# Nanobody substitutions at the DmpM interface

The target was DmpM, the stimulatory component of phenol 2-monooxygenase from Pseudomonas sp. The site on it combined exposed beta strands, a partly hydrophobic helical surface and a cluster of acidic side chains.

Target sequence: SSLVYIAFQDNDNARYVVEAIIQDNPHAVVQHHPAMIRIEAEKRLEIRRETVEENLGRAWDVQEMLVDVITIGGNVDEDDDRFVLEWKN

Starting nanobody sequence: ELQLVESGGGLVQAGGSLTVSCAASGRSLSDYISGWSRQAPGKERELVAVIKVSGRTRYADTVKGRFTISRDNAKNTLYLQMNSLKPEDTAMYYCAAFNSSGEGRPYWGQGTQVTVSG

Modelled complex:
Amino acid sequence: SSLVYIAFQDNDNARYVVEAIIQDNPHAVVQHHPAMIRIEAEKRLEIRRETVEENLGRAWDVQEMLVDVITIGGNVDEDDDRFVLEWKN
Amino acid sequence: ELQLVESGGGLVQAGGSLTVSCAASGRSLSDYISGWSRQAPGKERELVAVIKVSGRTRYADTVKGRFTISRDNAKNTLYLQMNSLKPEDTAMYYCAAFNSSGEGRPYWGQGTQVTVSG
Repeated sequence: SSLVYIAFQDNDNARYVVEAIIQDNPHAVVQHHPAMIRIEAEKRLEIRRETVEENLGRAWDVQEMLVDVITIGGNVDEDDDRFVLEWKN
Repeated sequence: ELQLVESGGGLVQAGGSLTVSCAASGRSLSDYISGWSRQAPGKERELVAVIKVSGRTRYADTVKGRFTISRDNAKNTLYLQMNSLKPEDTAMYYCAAFNSSGEGRPYWGQGTQVTVSG
């Protein structure tokens, strides 16, 4: 399977990140659960600093979201501008 | 499997210093994005400091200039040096390591309590 995923605790800061993920990953599927939001995509999921900052209205580091992460699935490729989940092989 | 155990928390006077440690076993921390978060009663958990696989560090604005994260790969241990402590730094401090190599949940320690009085 090439499905990648990330799940967040359902809080205000995580919701801004989730909205940015939806904007930048039109193939992603969002599942709402009690206290958790799970996002899945085939092959690749990209979280972009610029989009999250636009939604939040302030400066934001991609590592800030990790406090709210419950689980991830995929190999992580990250820098200052983006956080990418994609299975490599 | 990675296991994380924090230690070094305690009671400290405002303006004081304290180092908390996170001993890792099972896997090398050098392969993870690792860091410290904290949670005060009634508040959401917040990021304090992070050290990337590359060794590059990031700090929350509330702790910049006062806290220093470091990693000793030979001892497989993550440190947080906390200087100029304030009562608002009172929290449970958690060590975390985030998946950079595959699937799974982030690894979290049980936490160590830091209490700043005065």

All structures and binding changes here were computed, and none was measured. Residues are numbered sequentially along each chain, without an antibody numbering scheme.

In the starting model, the binder's third complementarity-determining region (CDR3) lay along the target from Val69 to Asn75. In CDR2, Lys52 formed a salt bridge with target Glu78, while Arg56 and Arg58 paired with target Asp80. The binder's framework residues Arg45 and Leu47 rested against the helix carrying target Val67. This design was the first running best.

## Step 1: Ile33Leu and Glu103His

Binder Ile33, in CDR1, only grazed target Leu66 and Glu78, while Glu103, in CDR3, rested on target Trp87. With both substitutions, the design performed about as well as the start in silico and was not kept.

The new side chains made much the same contacts. Elsewhere, binder Gly102 gained a backbone hydrogen bond with target Gly73, and binder Arg58 lost its salt bridge to target Asp80, so gains and losses may have cancelled.

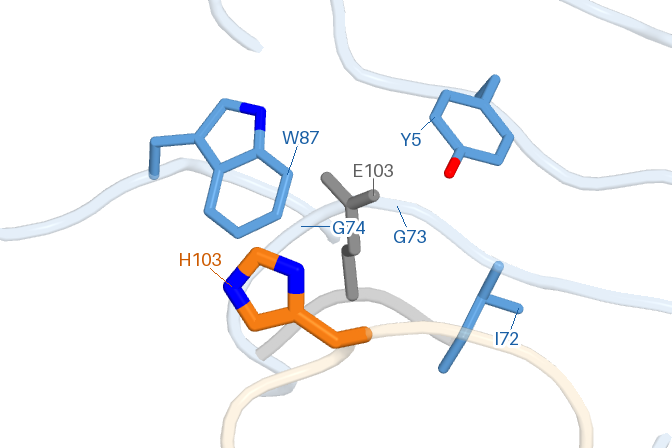
Glu103His is shown with the old side chain in gray, the new one in orange, and target residues including Tyr5 and Trp87 in blue. In every panel, a dashed line is a polar contact in that particular model; the description keeps to bonds found in a majority of the models.

## Step 2: Gly102Tyr

Gly102, in the binder's CDR3, lightly touched target Gly74, Asn75 and Trp87. The tyrosine variant underperformed in silico and was dropped.

It could not be placed on the target with confidence, leaving no contacts to interpret. The loop may have needed glycine's small size or backbone flexibility.

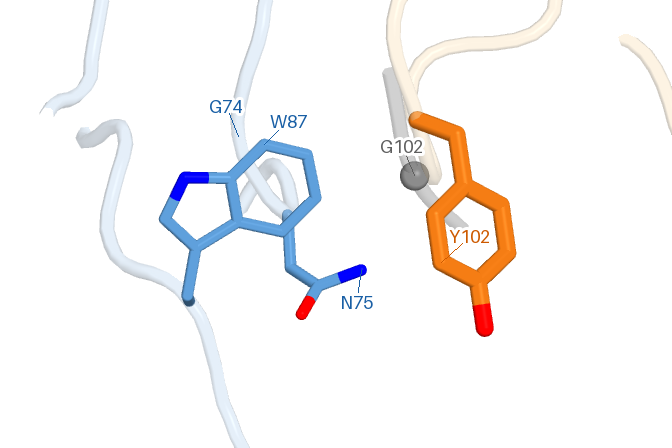
Gly102Tyr is shown beside target Gly74, Asn75 and Trp87.

## Step 3: Phe98Val and Pro106Phe

In CDR3, Phe98 lay against target Leu66, and Pro106 against target Val69 and Ile70. Together these substitutions underperformed in silico, so the start remained the running best.

No reliable complex was predicted. Valine may have filled its space poorly, or phenylalanine may have crowded the target strand, but the effects could not be separated.

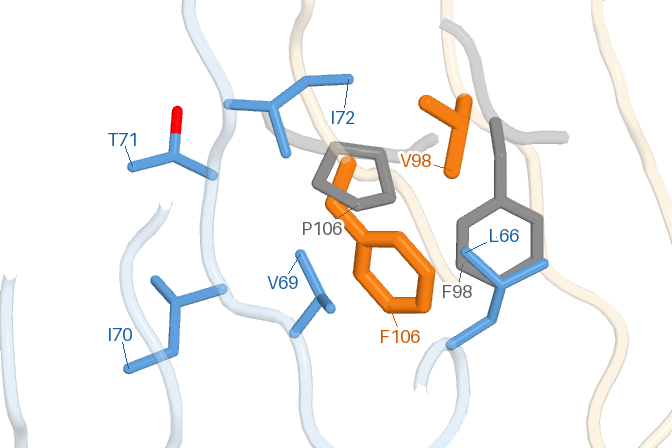
Phe98Val and Pro106Phe appear with target Leu66 and Val69 through Ile72.

## Step 4: Ser100Glu and Gly104Asn

Binder Ser100 just reached target Val76, and the backbone of binder Gly104 hydrogen-bonded to target Thr71 and Ile72. The variant came out roughly level in silico and was set aside.

Glu100 packed against target Val76 and paired with its backbone, but also brought a negative charge near target Glu78. Asn104 kept the bond to target Ile72, while binder Arg56 lost its salt bridge. Less favorable electrostatics may have offset the added contacts.

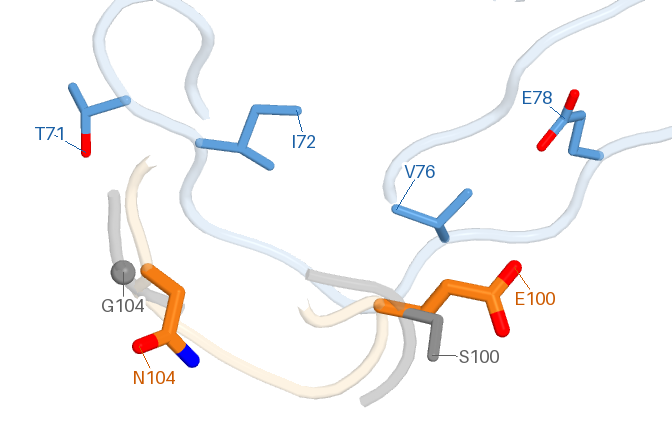
Ser100Glu and Gly104Asn are drawn with target Thr71, Ile72, Val76 and Glu78.

## Step 5: Gly104Ser

Binder Gly104, with its backbone bonds to target Thr71 and Ile72, was now replaced alone. Serine outperformed glycine in silico, and this design became the running best.

The same backbone bonds persisted, and binder Arg105 stopped packing against target Thr71, so the contacts did not explain the gain. A small polar side chain may have steadied the loop without crowding it.

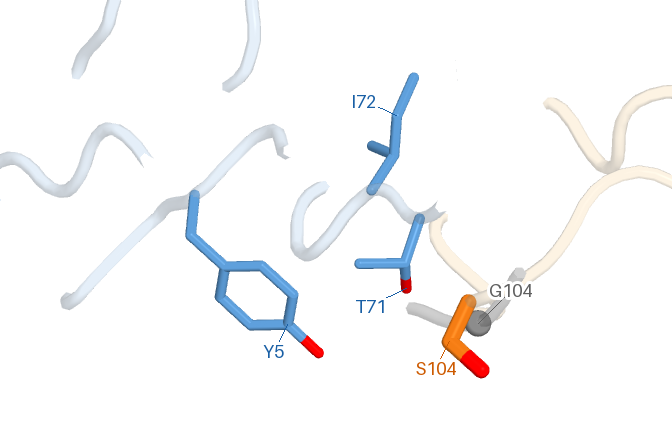
Gly104Ser is shown near target Tyr5, Thr71 and Ile72.

## Step 6: Phe98Leu, Ser100Ile and Pro106Thr

In the running best's CDR3, Phe98 contacted target Leu66 and Ile72, Ser100 paired with the backbone of target Val76, and Pro106 skimmed target Val69 through Thr71. The new design outperformed it by a wide margin in silico, and all three substitutions were carried forward.

Leu98 packed against target Ile72, and Ile100 added packing on target Val76 while keeping the backbone bond. Thr106 hydrogen-bonded to the backbone of target Val69 and paired its own backbone with target Ile70. Unlike proline, threonine has a backbone NH to donate, so extended strand pairing and better hydrophobic cover were plausible causes. No substitution could be credited alone.

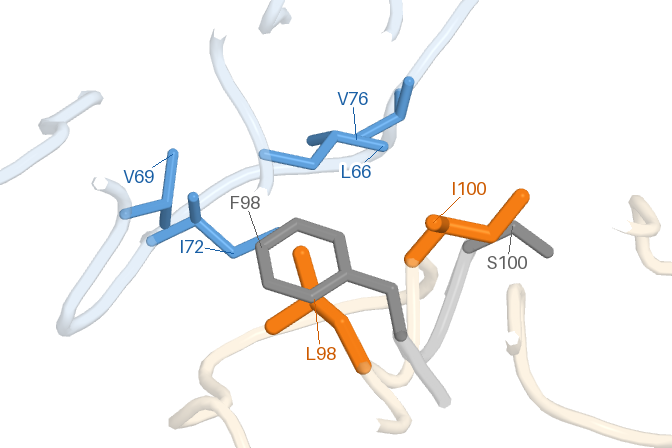
Phe98Leu and Ser100Ile appear with target Leu66, Val69, Ile72 and Val76.

## Step 7: Lys52Leu, Asn99Ile and Ser104Trp

Binder Lys52 touched target Gln63 and formed a salt bridge with target Glu78. Binder Asn99 brushed target Ile72, whose backbone paired with binder Ser104. In silico, the combination underperformed badly and was discarded.

Its position on the target was uncertain. Removing a positive charge beside the acidic cluster and forcing a large ring into the paired strand were both possible causes.

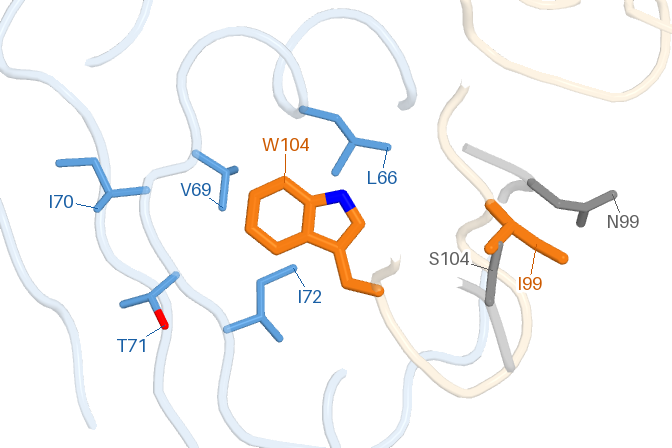
Ser104Trp and Asn99Ile are shown near target Leu66 and Val69 through Ile72, with the old binder laid onto the new pose.

## Step 8: Ser104Ala

Binder Ser104 contacted target Ile72 through a backbone hydrogen bond. Replacing it with alanine gave a design that underperformed severely in silico, so serine stayed.

No dependable pose emerged. Because alanine lacks only serine's hydroxyl, that group may have helped shape the loop, although the interface contacts showed no role for it.

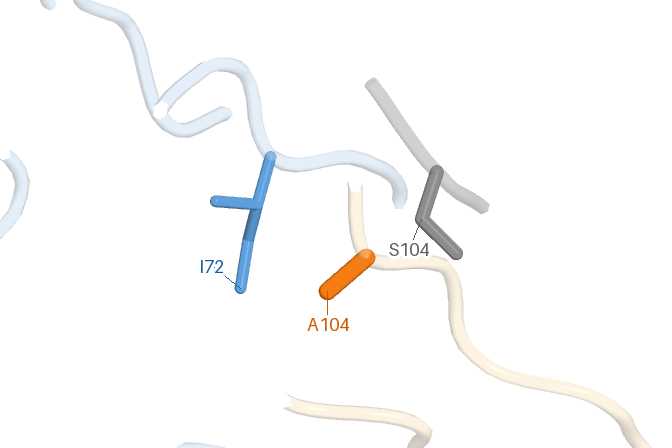
Ser104Ala is drawn beside target Ile72.

## Step 9: Gly102Trp

In the running best, binder Gly102 shared a backbone hydrogen bond with target Gly74. Tryptophan here greatly underperformed in silico and was not retained.

As with tyrosine, the complex could not be modelled confidently. Both results suggested that this close approach of backbones left little room for a ring, or required a conformation that glycine adopts more easily.

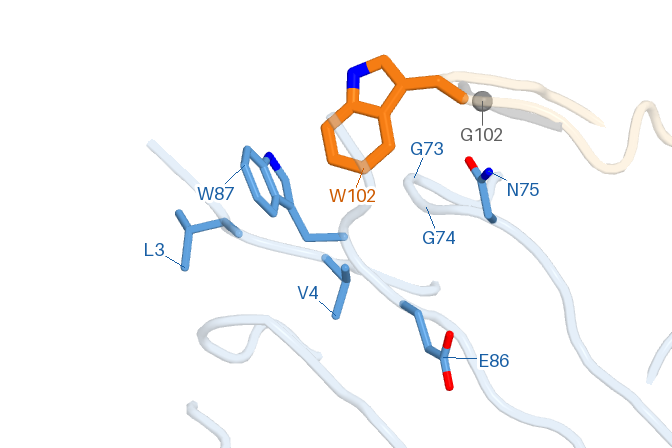
Gly102Trp appears among target residues including Gly73, Gly74, Asn75 and Trp87.

## Step 10: Ser104Gln

This substitution lengthened the polar side chain at binder position 104, where serine's backbone paired with target Ile72. The result underperformed heavily in silico, leaving the running best unchanged.

Gln104 kept that bond, but binder Glu103 lost a hydrogen bond to target Tyr5. Binder Glu44 gained one to target Asn13 while approaching the like-charged target Asp12. The longer side chain may have shifted the binder, though these changes hardly explained so large a drop.

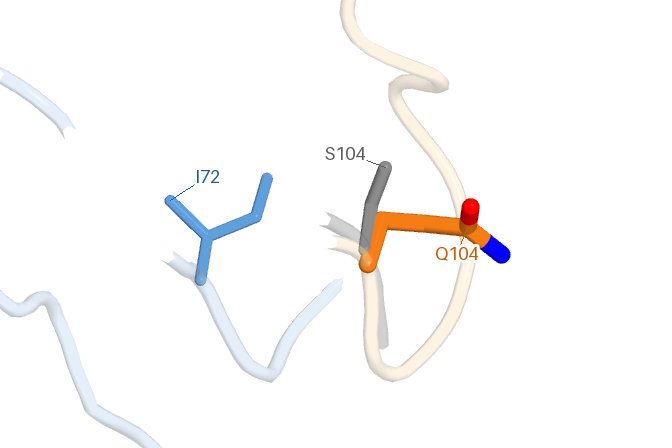
Ser104Gln is shown next to target Ile72.

## Step 11: Ile33Arg and Ser101Asn

Binder Ile33 made only marginal contact with target Leu66 and Glu78, as did binder Ser101 with target Gly74 and Asn75. This pair of substitutions outperformed the running best in silico, and both were carried forward.

Arg33 hydrogen-bonded to target Gln63, lay against target Leu66 and formed a salt bridge with target Glu78, while Asn101 stayed peripheral. Arginine's long stem and charged tip seemed suited to this boundary between hydrophobic and acidic surface, but the step did not isolate its contribution.

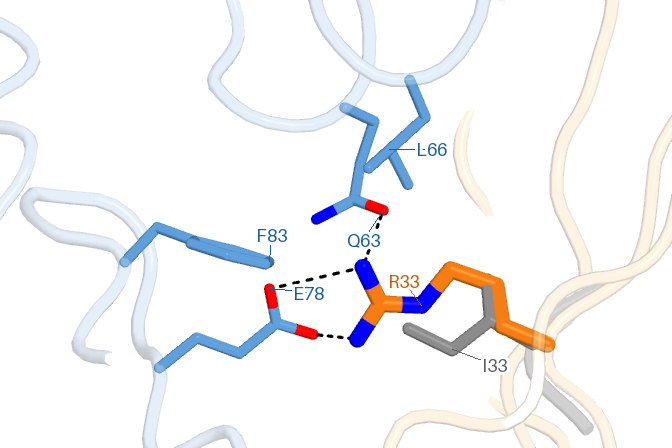
Ile33Arg is drawn with target Gln63, Leu66, Glu78 and Phe83.

## Step 12: Asn99Gly, Asn101Ser and Glu103His

In CDR3, Asn99 grazed target Ile72, and Asn101 grazed target Gly74 and Asn75. Binder Glu103 packed against target Tyr5 and Trp87 and hydrogen-bonded to the tyrosine. Performance in silico was essentially unchanged, and the running best stood.

His103 reproduced the glutamate's contacts, and Gly99 and Ser101 touched little. Binder Gly102 gained a bond to target Asn75, while binder Lys52 lost its salt bridge. As in step 1, position 103 appeared not to need a negative charge.

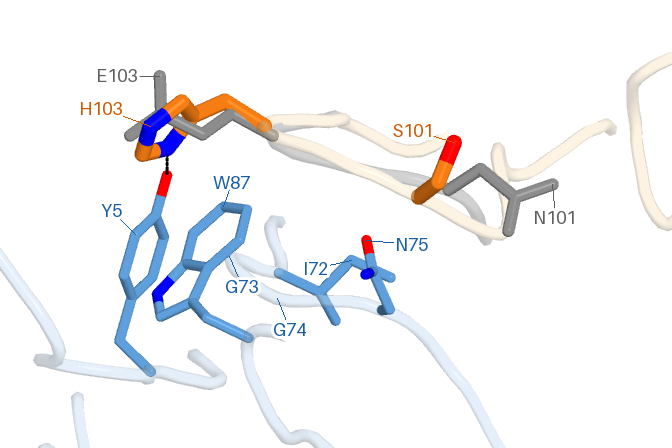
Glu103His and Asn101Ser appear with target residues including Tyr5, Asn75 and Trp87.

## Step 13: Arg33Ile

Binder Arg33, which engaged target Gln63, Leu66 and Glu78, was returned to isoleucine. The reversion roughly matched the running best in silico, and arginine was retained.

Ile33 kept only the packing against target Leu66, while binder Lys52 gained packing against target Glu78. Arginine's polar contacts therefore seemed to add little overall. Asn101 may have contributed more in step 11 than its sparse contacts implied, although step 12 left that uncertain.

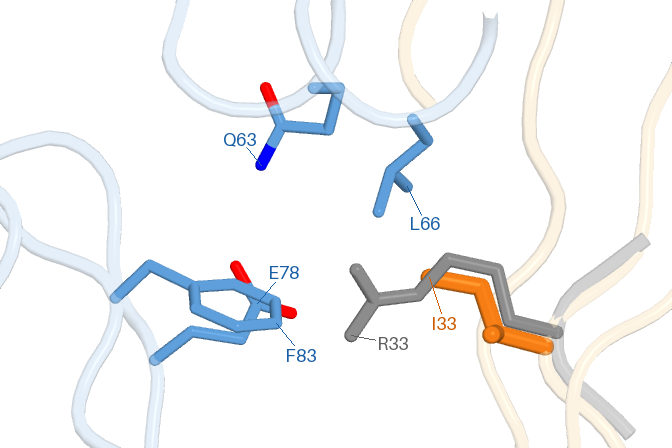
Arg33Ile is shown with target Gln63, Leu66, Glu78 and Phe83.

## Step 14: Lys52Gln

Binder Lys52, a salt-bridge partner of target Glu78, was exchanged for neutral glutamine. The design underperformed in silico, so lysine remained.

Gln52 offered target Glu78 a hydrogen bond instead, and other binder residues lost contacts with target Gln63 and Glu64. This single substitution suggested that a positive charge was useful beside the acidic cluster.

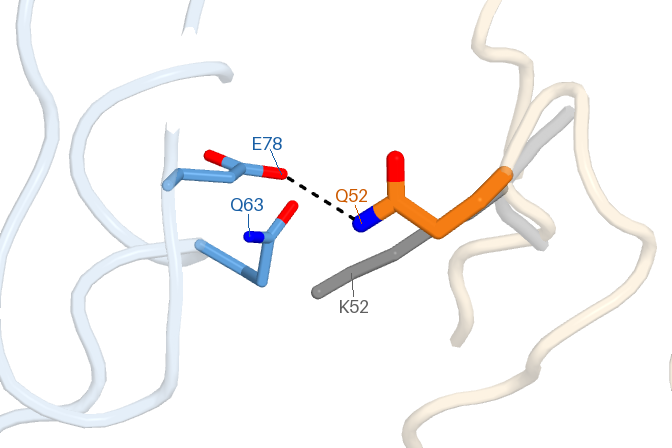
Lys52Gln is drawn near target Gln63 and Glu78.

## Step 15: Arg58Lys and Asn101Ser

Binder Arg58 formed salt bridges with target Asp61 and Asp80 and leaned on target Gln63. Binder Asn101 sat loosely by target Gly74 and Asn75. The variant underperformed slightly in silico and was not adopted.

Lys58 preserved the arginine's contacts, and Ser101 hydrogen-bonded to target Asn75, but binder Arg33 lost its polar contacts. Since those had seemed dispensable in step 13, the small decline had no clear explanation.

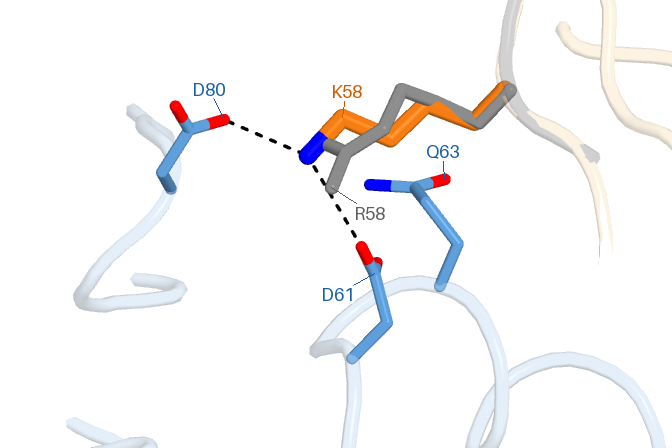
Arg58Lys appears beside target Asp61, Gln63 and Asp80.

## Step 16: Lys52His and Thr106Met

Binder Lys52 paired with target Glu78, while binder Thr106 bonded to the backbones of target Val69 and Ile70. In silico the substituted design was on a par with the running best, which stayed in place.

His52 hydrogen-bonded to target Glu78. Met106 kept the backbone pairing with target Ile70 and packed against target Leu66 and Val69. That packing may have compensated for the salt bridges lost at binder positions 52 and 33, or histidine may simply have been an adequate replacement.

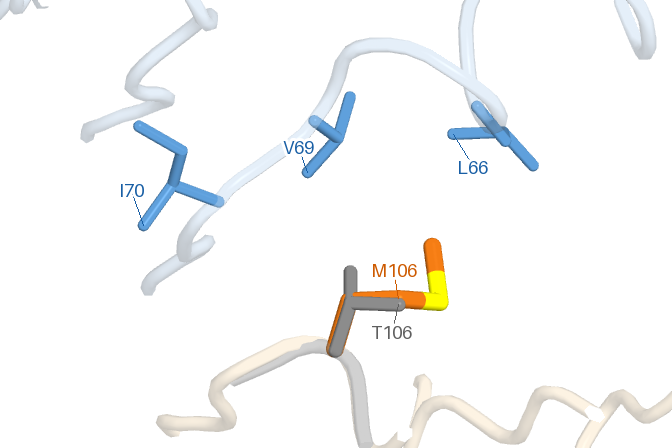
Thr106Met is shown with target Leu66, Val69 and Ile70.

## Step 17: Lys52Val, Arg58Asn and Ser104Ile

Binder Lys52 and Arg58 made salt bridges to the target's Glu78, Asp61 and Asp80, and binder Ser104 paired with target Ile72. These substitutions underperformed by a large margin in silico and were dropped.

The prediction gave no trustworthy placement. Lost charge complementarity, a bulky hydrophobic residue at position 104, or both could have been responsible.

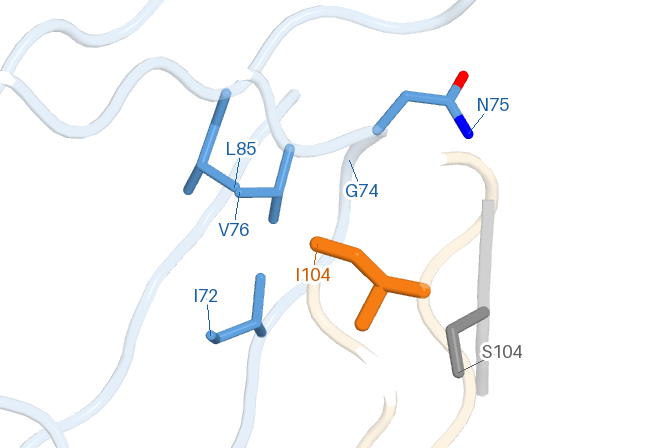
Ser104Ile is shown near target residues including Ile72, Gly74 and Val76, with the old binder laid onto the new pose.

## The best design

The design from step 11 was the overall best and far outperformed the start in silico, with a confidently predicted interface. It carried Ile33Arg, Phe98Leu, Ser100Ile, Ser101Asn, Gly104Ser and Pro106Thr.

Final sequence: ELQLVESGGGLVQAGGSLTVSCAASGRSLSDYRSGWSRQAPGKERELVAVIKVSGRTRYADTVKGRFTISRDNAKNTLYLQMNSLKPEDTAMYYCAALNINGESRTYWGQGTQVTVSG

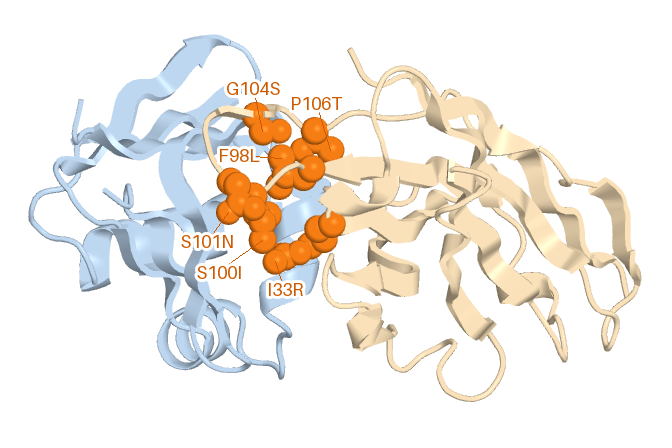
The final complex is shown with the target in pale blue, the binder in pale orange and the side chains that differ from the start as orange spheres.

## What DmpM wants from a binder

The predictions favored a CDR3 that paired with the target's exposed backbone, with binder positions 100, 102, 104 and 106 bonding to target Val76, Gly74, Ile72 and Ile70, respectively. Aliphatic Leu98 and Ile100 were favored as a group with Thr106. Methionine also preserved the pairing at 106, in a combined variant.

The tightest preferences were for glycine at binder position 102 and serine at 104. The predictions argued against aromatic rings at 102 and against alanine or glutamine at 104. Tryptophan and isoleucine at 104 appeared only in poorly performing combinations, while asparagine was tolerated in an earlier one. Position 103 accepted glutamate or histidine against target Tyr5 and Trp87.

Beside this strand, the models favored positive side chains at binder positions 52, 56 and 58, facing the target's Asp61, Glu78 and Asp80, although only Lys52 was tested alone. Framework Arg45, Leu47 and Trp108 covered target Val67. At binder position 33, arginine and isoleucine both reached target Leu66 and performed alike, so extra polar contacts did not necessarily mean stronger predicted binding.